# A minibinder against an NlpC/P60 family protein from Bacillota

Target sequence: MDPKIAEITRKYIGIPYRNAGRDLTGLDCLGLAYLFYQDFGIKIPDGDGREYSSKWVYEDPERYLRGIQKVGREVSFHEIQPLDFVYFRIGHYISHGGIMVDEHQFIHVLQNTRVHLTPMNWIWRRRLVGVRRFA

Starting binder: SPEEEAHLANIEEIAEIFVIFIEAYRASGFEITEKLRKAIAKFFKEVTAIPGADPKKSAIKLLEILHKINQ

Backbone model:
């Protein structure tokens, strides 16, 4: 893992999930991405300007994707690099995203979890919908 | 039959959601206690016995179970 990425990763590990969370006391997956990229001088959308319900990922799963698709460029699944944003669909309509911290794993947070690292194994790879590169 | 196929596909989607969220819960540092395991298993049996159970509503209820029991 690149030393700068490792430093920033340690900052976020263990932070609990909070719907619409945007600080180090609680984050949702968009808040994590917004702050993580900001620490690298990369600005992404902080949302669409509308309020979030605790169930927003289940009520309008494409809302998250629409914001992310407006910035950066699409990257092929075999060209994934550290700092790429990886976007998933769980089941048919649950949207989720994370950030590659090296060539093997991503940092993310799901509801009722804490920020943690997860290998990009076949379980997650088969649910991969897209990869965005912002830099 | 189309109804049976739709029901099986629905069960598979619910099971996928359960596996992903429960594994992420554990991997992020929470313990899967026996009490929690039993509550999840009971809920999974109940929801999969209902033809046409909504996977979205099932996911929301699972997350409520994870939150409530780990208090």
């Amino acid at each position: 893992m690149d030393p700068k990425i490792a430093e920033i990763t340690r900052k976020y590990i263990g932070i609990p999930y909070r719907n619409a969370g945007r600080d180090l006391t609680g984050l949702d997956c968009l808040g994590l991405a917004y702050l993580f990229y900001q620490d690298f001088g990369i600005k992404i959308p902080d949302g669409d300007g509308r309020e979030y319900s605790s169930k927003w990922v289940y009520e309008d799963p494409e809302r998250y994707l629409r914001g992310i698709q407006k910035v950066g460029r699409e990257v092929s699944f075999h060209e994934i690099q550290p700092l790429d944003f990886v976007y998933f669909r769980i089941g048919h309509y649950i949207s989720h995203g994370g950030i590659m911290v090296d060539e093997h794993q991503f940092i993310h947070v799901l509801q009722n979890t804490r920020v943690h690292l997860t290998p990009m194994n076949w379980i997650w790879r088969r649910r991969l919908v897209g990869v965005r590169r912002f830099a | 039959s189309p109804e049976e196929e739709a029901h099986l596909a629905n069960i598979e989607e619910i099971a996928e959601i359960f596996v992903i969220f429960i594994e992420a819960y554990r991997a992020s540092g929470f313990e899967i206690t026996e009490k929690l395991r039993k509550a999840i298993a009971k809920f999974f049996k109940e929801v999969t016995a209902i033809p046409g159970a909504d996977p979205k509503k099932s996911a929301i209820k699972l997350l409520e179970i994870l939150h409530k029991i780990n208090q």

Every structure and binding outcome described here was computed, and none was measured.

## Helices 1 and 3 of the binder

When R to Q at position 26 was introduced, the predicted complex was about as tight as the starting one. Neither side chain at this helix 1 position kept steady contact with the target, which probably explains the indifference, although binder E13 lost its hydrogen bonds to target H92. The starting design remained the parent.

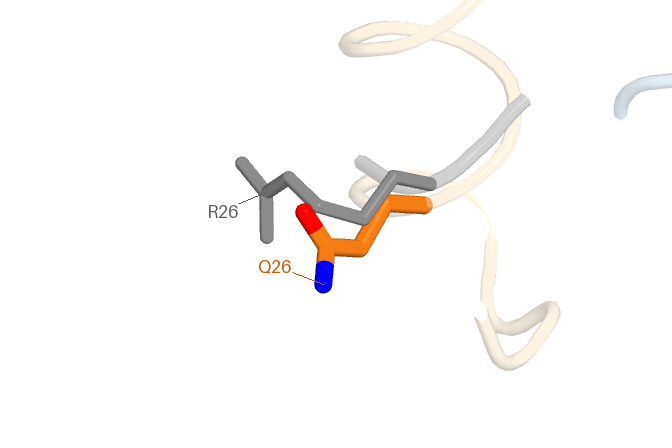
R to Q at position 26, with no target residue near enough to draw; close-ups show old side chains in gray, new ones in orange and target residues in blue. These views use one predicted model apiece and draw its polar contacts as dashes; a bond that most other predictions lack is treated as absent in the text.

Modeling suggested that E to A at position 16, together with I to Q at position 60, tightened binding. On helix 1, E16 had formed a salt bridge with target R127, which A16 only grazed, and binder E13 took over that pairing. On helix 3, Q60 lay against target Y58 as I60 had. One acidic partner may be enough for R127, but neither change could be credited alone. This candidate became the parent.

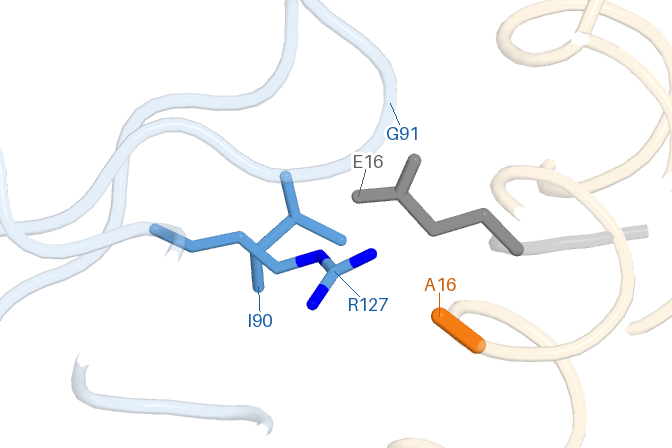
E to A at position 16, with target I90, G91 and R127.

Taking on E to L at position 13 and I to L at position 17 was expected to impair engagement. L13 still touched target G91 but could not replace the glutamate's hydrogen bond to that backbone or its salt bridge with target R127. Residue 17 moved from target G91 to I90. The lost polar contacts were a plausible cause, though the changes were not separated, and both were dropped.

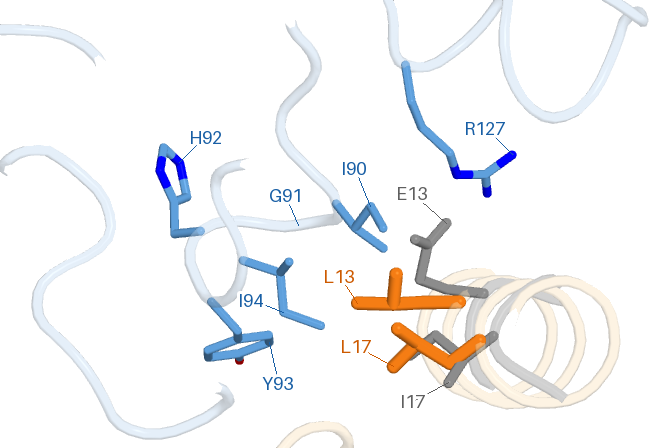
E to L at position 13 and I to L at position 17, with target I90 through I94 and R127.

With Y to D at position 25, the predicted complex was much weaker. Both residues only brushed target N112 and T113, yet the binder shifted, and its I20 left target I90. The direct contacts explained little; the tyrosine may have supported helix 1 in a way that a short, charged side chain could not. Y25 stayed.

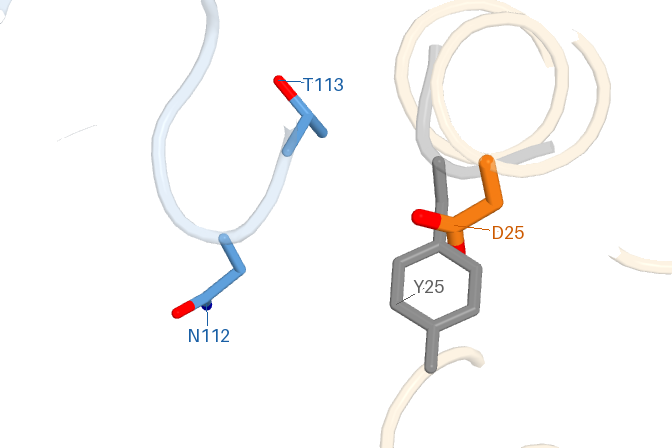
Y to D at position 25, with target N112 and T113.

The model indicated that I to L at position 17, paired with L to R at position 63, loosened binding. L63 had rested on target Q111 and hydrogen-bonded through its backbone to N112. R63 touched both and bonded to Q111 instead. L17 made only glancing contacts, and binder E13 and I20 lost hold of target G91 and I90, respectively. Either change could have been responsible, and neither was kept.

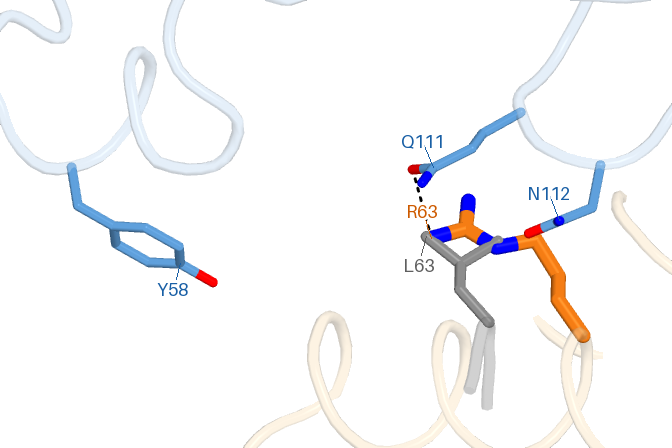
L to R at position 63, with target Y58, Q111 and N112.

## The binder's loops and nearby helix 3

A binder carrying F to W at position 30 was predicted to engage less well. F30, in a loop, had lain against target T113 and R114, whereas W30 found no stable contact. Backbone hydrogen bonds from binder S28 to target R114 and binder L63 to target N112 also disappeared. The larger ring probably did not fit, and F30 was retained.

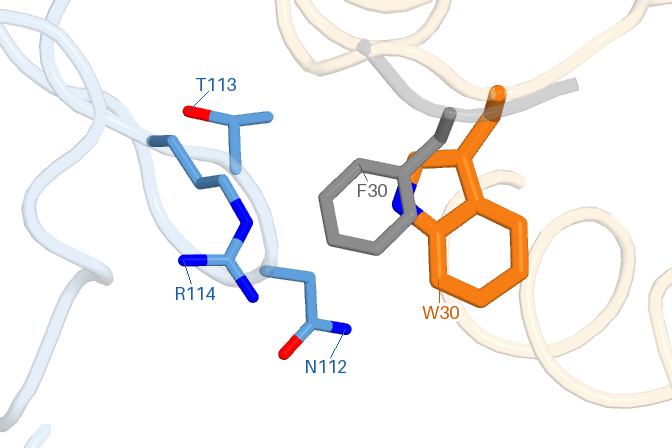
F to W at position 30, with target N112, T113 and R114.

When D to L at position 54 was made, the computed complex was weaker. This loop aspartate had only skimmed target Y93, and leucine made no lasting contact. So small a loss hardly explained the result, though binder S28 also lost its backbone bond to target R114. The parent was unchanged.

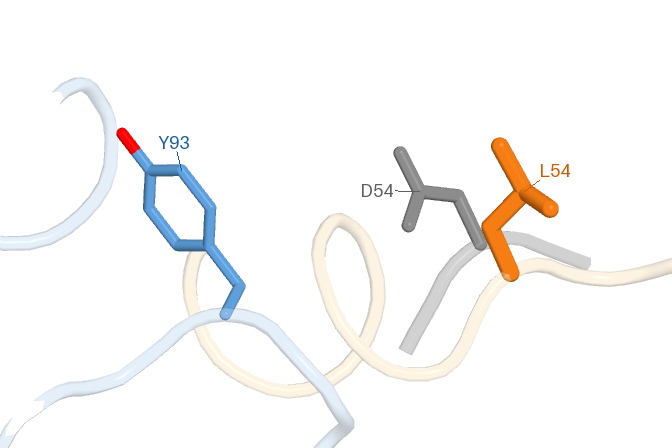
D to L at position 54, with target Y93.

The modeled complex suggested that A to R at position 59 loosened binding. A59, on helix 3, had lightly touched target I94, while R59 just reached H92. Binder A24 and Y25 gained contact with target T113, but binder I17 and I20 came away from target G91 and I90. The long side chain may have nudged the binder out of place, and it was not adopted.

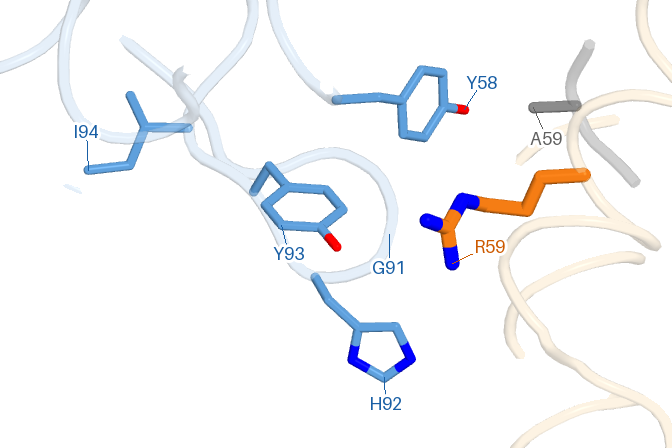
A to R at position 59, with target Y58 and G91 through I94.

With F to H at position 30, engagement was likely to be impaired. Histidine gave up the packing on target T113 and R114 for a faint touch on N112, and the backbone bond from binder S28 to R114 was lost again. Since both a larger ring and a smaller, more polar one fared worse, the site seemed to suit phenylalanine's size and nonpolar face. F30 stayed.

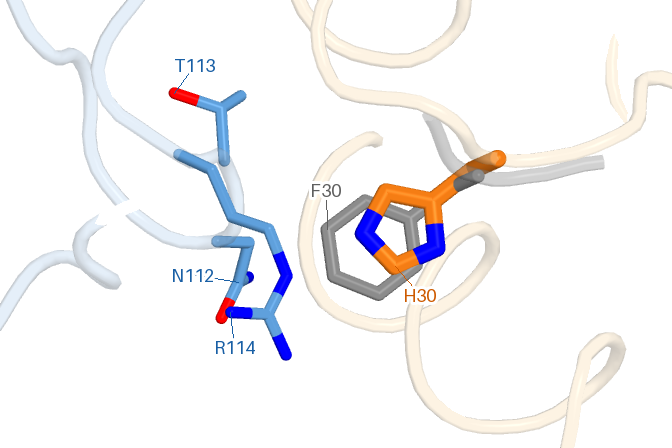
F to H at position 30, with target N112, T113 and R114.

## Facing the target's 90–93 and 111–112 segments

When I to T at position 17 was introduced, the predicted complex was tighter. I17 had pressed on target G91, while T17 only grazed I90 and G91. Elsewhere, binder I20 traded target I90 for R127, and binder A24 and P55 gained target T113 and H92, respectively, although binder E13 and S28 each lost a hydrogen bond. The smaller side chain may have let the helices settle differently. This candidate became the parent.

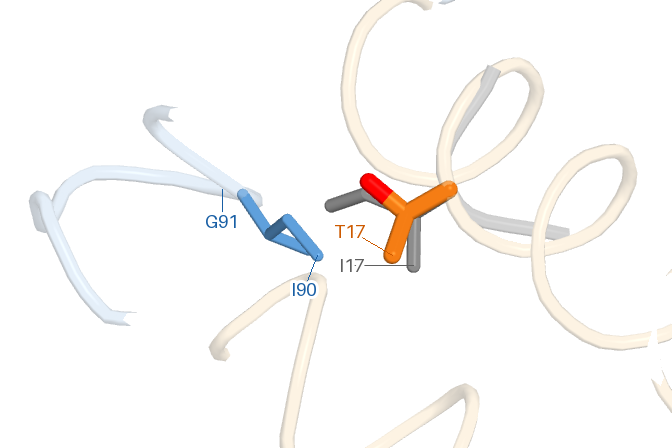
I to T at position 17, with target I90 and G91.

Modeling suggested that Q to V at position 60 tightened binding. In this parent, Q60 lay against target Q111, hydrogen-bonded to it, and made a backbone hydrogen bond to N112. Valine kept the packing and the backbone bond, so the bond to Q111 appeared dispensable. A compact side chain may supply that packing with less flexibility to lose. V60 was carried forward.

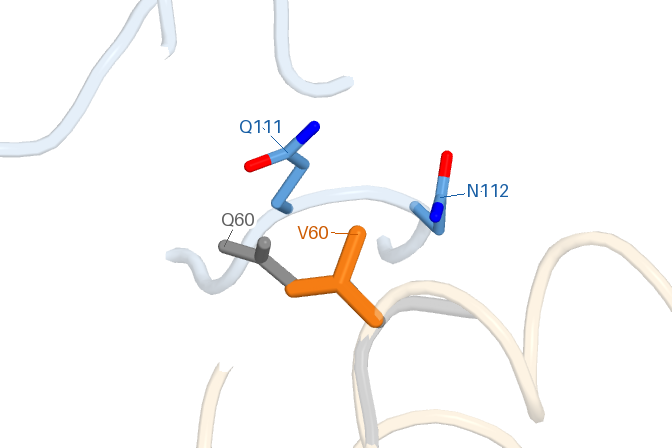
Q to V at position 60, with target Q111 and N112.

Taking on D to S at position 54 was expected to impair engagement severely. By now D54 rested on target Y58 and hydrogen-bonded to it, while serine held no steady contact. Binder A24, A27 and K56 also lost packing, despite gains at binder E13 and I20. With leucine also disfavored earlier, the carboxylate seemed to matter, perhaps for shaping the loop as well as reaching Y58. D54 was kept.

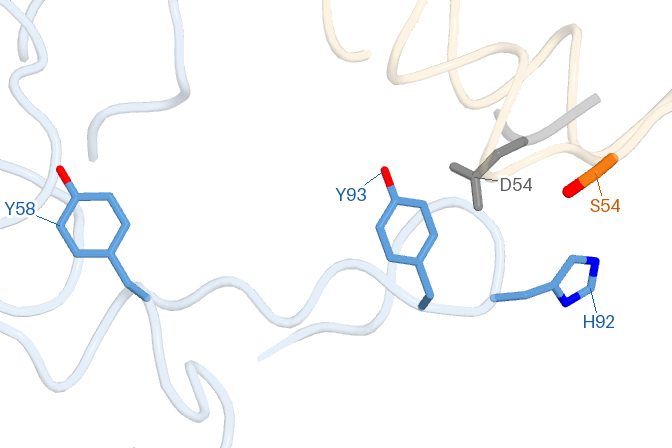
D to S at position 54, with target Y58, H92 and Y93.

With P to G at position 55, the computed complex was weaker. The proline ring, at the start of helix 3, had sat against target G91 and H92, and glycine left that contact empty. Added backbone flexibility may also have been costly. The parent kept P55.

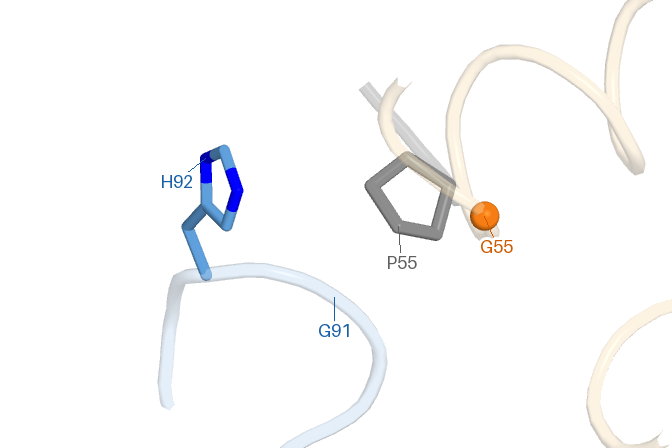
P to G at position 55, with target G91 and H92.

## The binder's helical faces

The model indicated that L to V at position 63 left binding essentially unchanged. Valine packed against target N112 as leucine had, suggesting that either aliphatic side chain could serve. Binder V19 gained target I123, while a few contacts elsewhere fell away. The parent was not replaced.

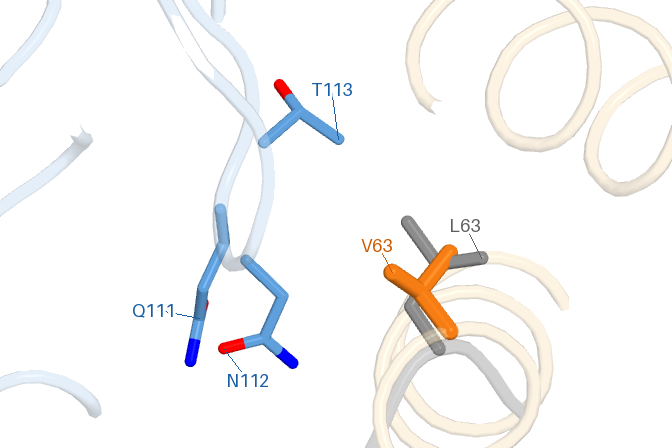
L to V at position 63, with target Q111, N112 and T113.

A binder carrying I to W at position 20 was predicted to engage far less well. I20 had nestled against target I123, W124 and R127, a helical patch offering nonpolar surface. With tryptophan, the binder could not be placed reliably, so there were no new contacts to interpret. The indole was probably too bulky, and I20 stayed.

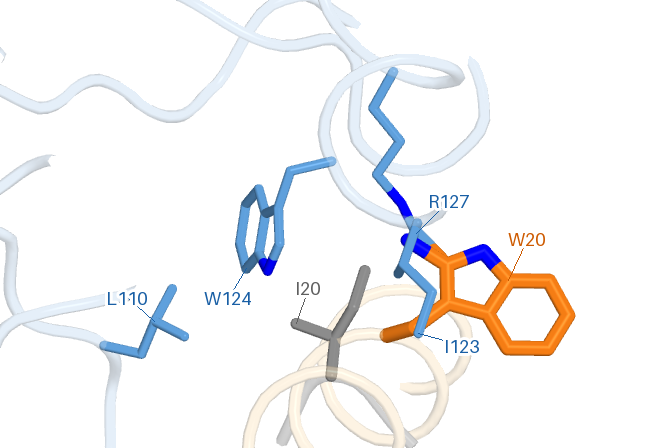
I to W at position 20, with target L110, I123, W124 and R127.

When L to D at position 63 was made, the predicted complex was much weaker. Leucine had leaned on target N112, but the aspartate candidate had no dependable binding arrangement. Since valine was tolerated, the likely problem was charge in a partly buried position, perhaps compounded by aspartate's poor fit to helices. The change was discarded.

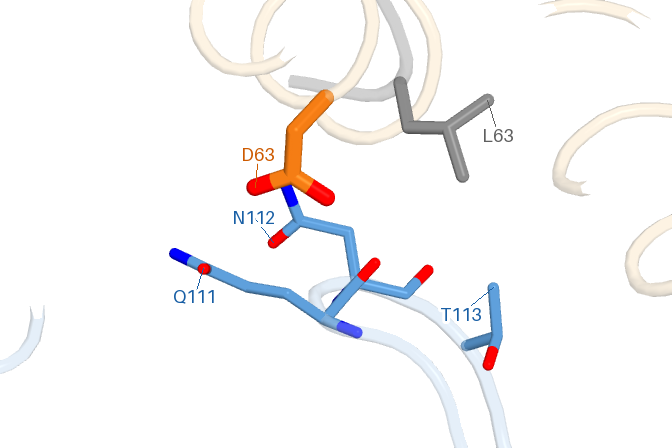
L to D at position 63, overlaid on the parent's pose, with target Q111, N112 and T113.

The modeled complex suggested that P to F at position 55 loosened binding greatly. Phenylalanine touched target G91 and H92 just as proline had, and binder E13 even gained a salt bridge with target R126, so the contacts did not account for the decline. Taken with the glycine result, it pointed to a role for proline's rigid backbone. P55 remained.

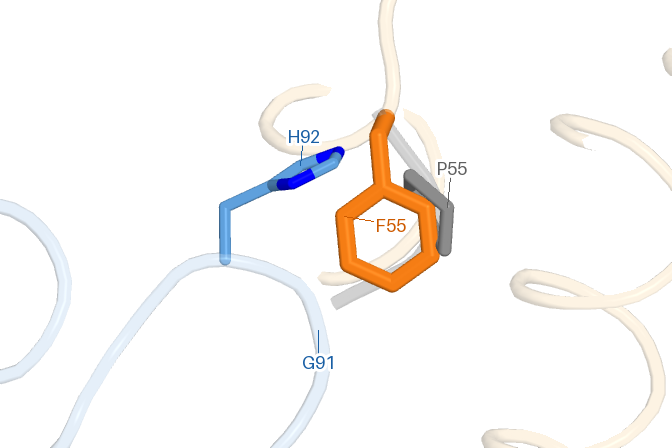
P to F at position 55, with the parent overlaid on the new pose, beside target G91 and H92.

With A to K at position 24, engagement was expected to be badly impaired. The methyl group of A24 had fitted against target T113, and the lysine candidate yielded no trustworthy placement. There was probably too little room for a long, charged side chain. A24 was retained.

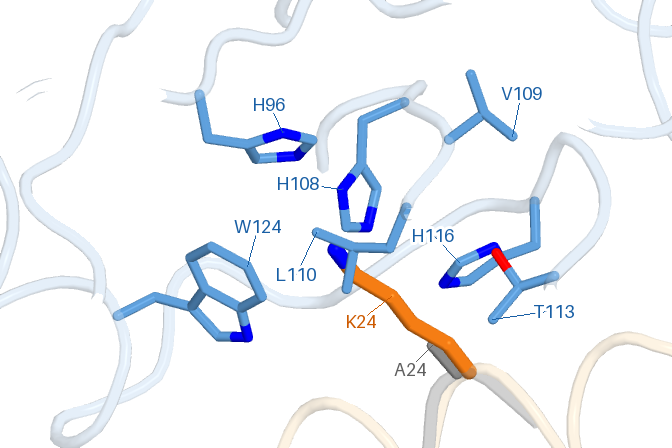
A to K at position 24, overlaid on the parent's pose, with target residues including L110, T113, H116 and W124.

## What the target wants from a binder

The best design carried E to A at position 16, I to T at position 17 and I to V at position 60, the last by way of Q. It was predicted to bind far better than the starting design, with a confidently modeled interface.

Best design: SPEEEAHLANIEEIAATFVIFIEAYRASGFEITEKLRKAIAKFFKEVTAIPGADPKKSAVKLLEILHKINQ

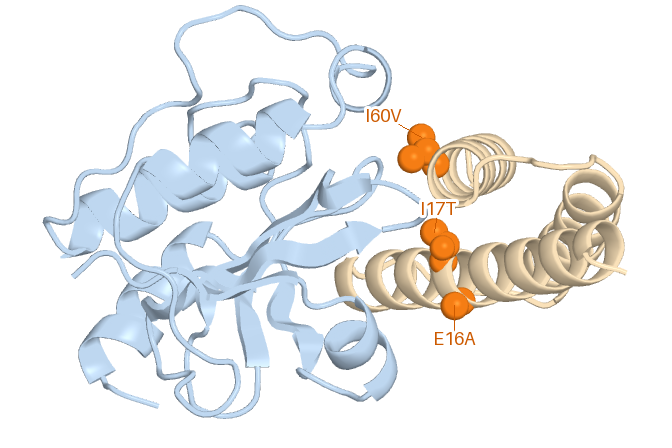
The final complex, with the target in pale blue, the binder in pale orange and side chains that differ from the start as orange spheres.

On helix 1 of the binder, the predictions favored a mid-sized aliphatic residue at 20 against target I123, W124 and R127, a small one at 24 against T113, and threonine over isoleucine at 17. Glutamate at 13 paired with target R127, though its value was never tested alone. Binder F21, A27 and S28 added contacts with target L110, H116 and R114, respectively, but were not varied.

In the binder's loops, the models preferred phenylalanine at 30 against target R114 and aspartate at 54 bonded to Y58. On helix 3, they favored proline at 55 against target G91 and H92, valine at 60 beside Q111, and leucine or valine at 63 on N112. Binder K56 and H67, also unvaried, hydrogen-bonded to target S95 and N112, respectively.

The predictions argued against extra bulk at binder positions 20 and 30, long charged side chains at 24 and 59, aspartate at 25 or 63, and replacing D54 or P55. They also cautioned against judging by contacts alone, since Y25 mattered while scarcely touching the target, and V60 was favored despite giving up a hydrogen bond.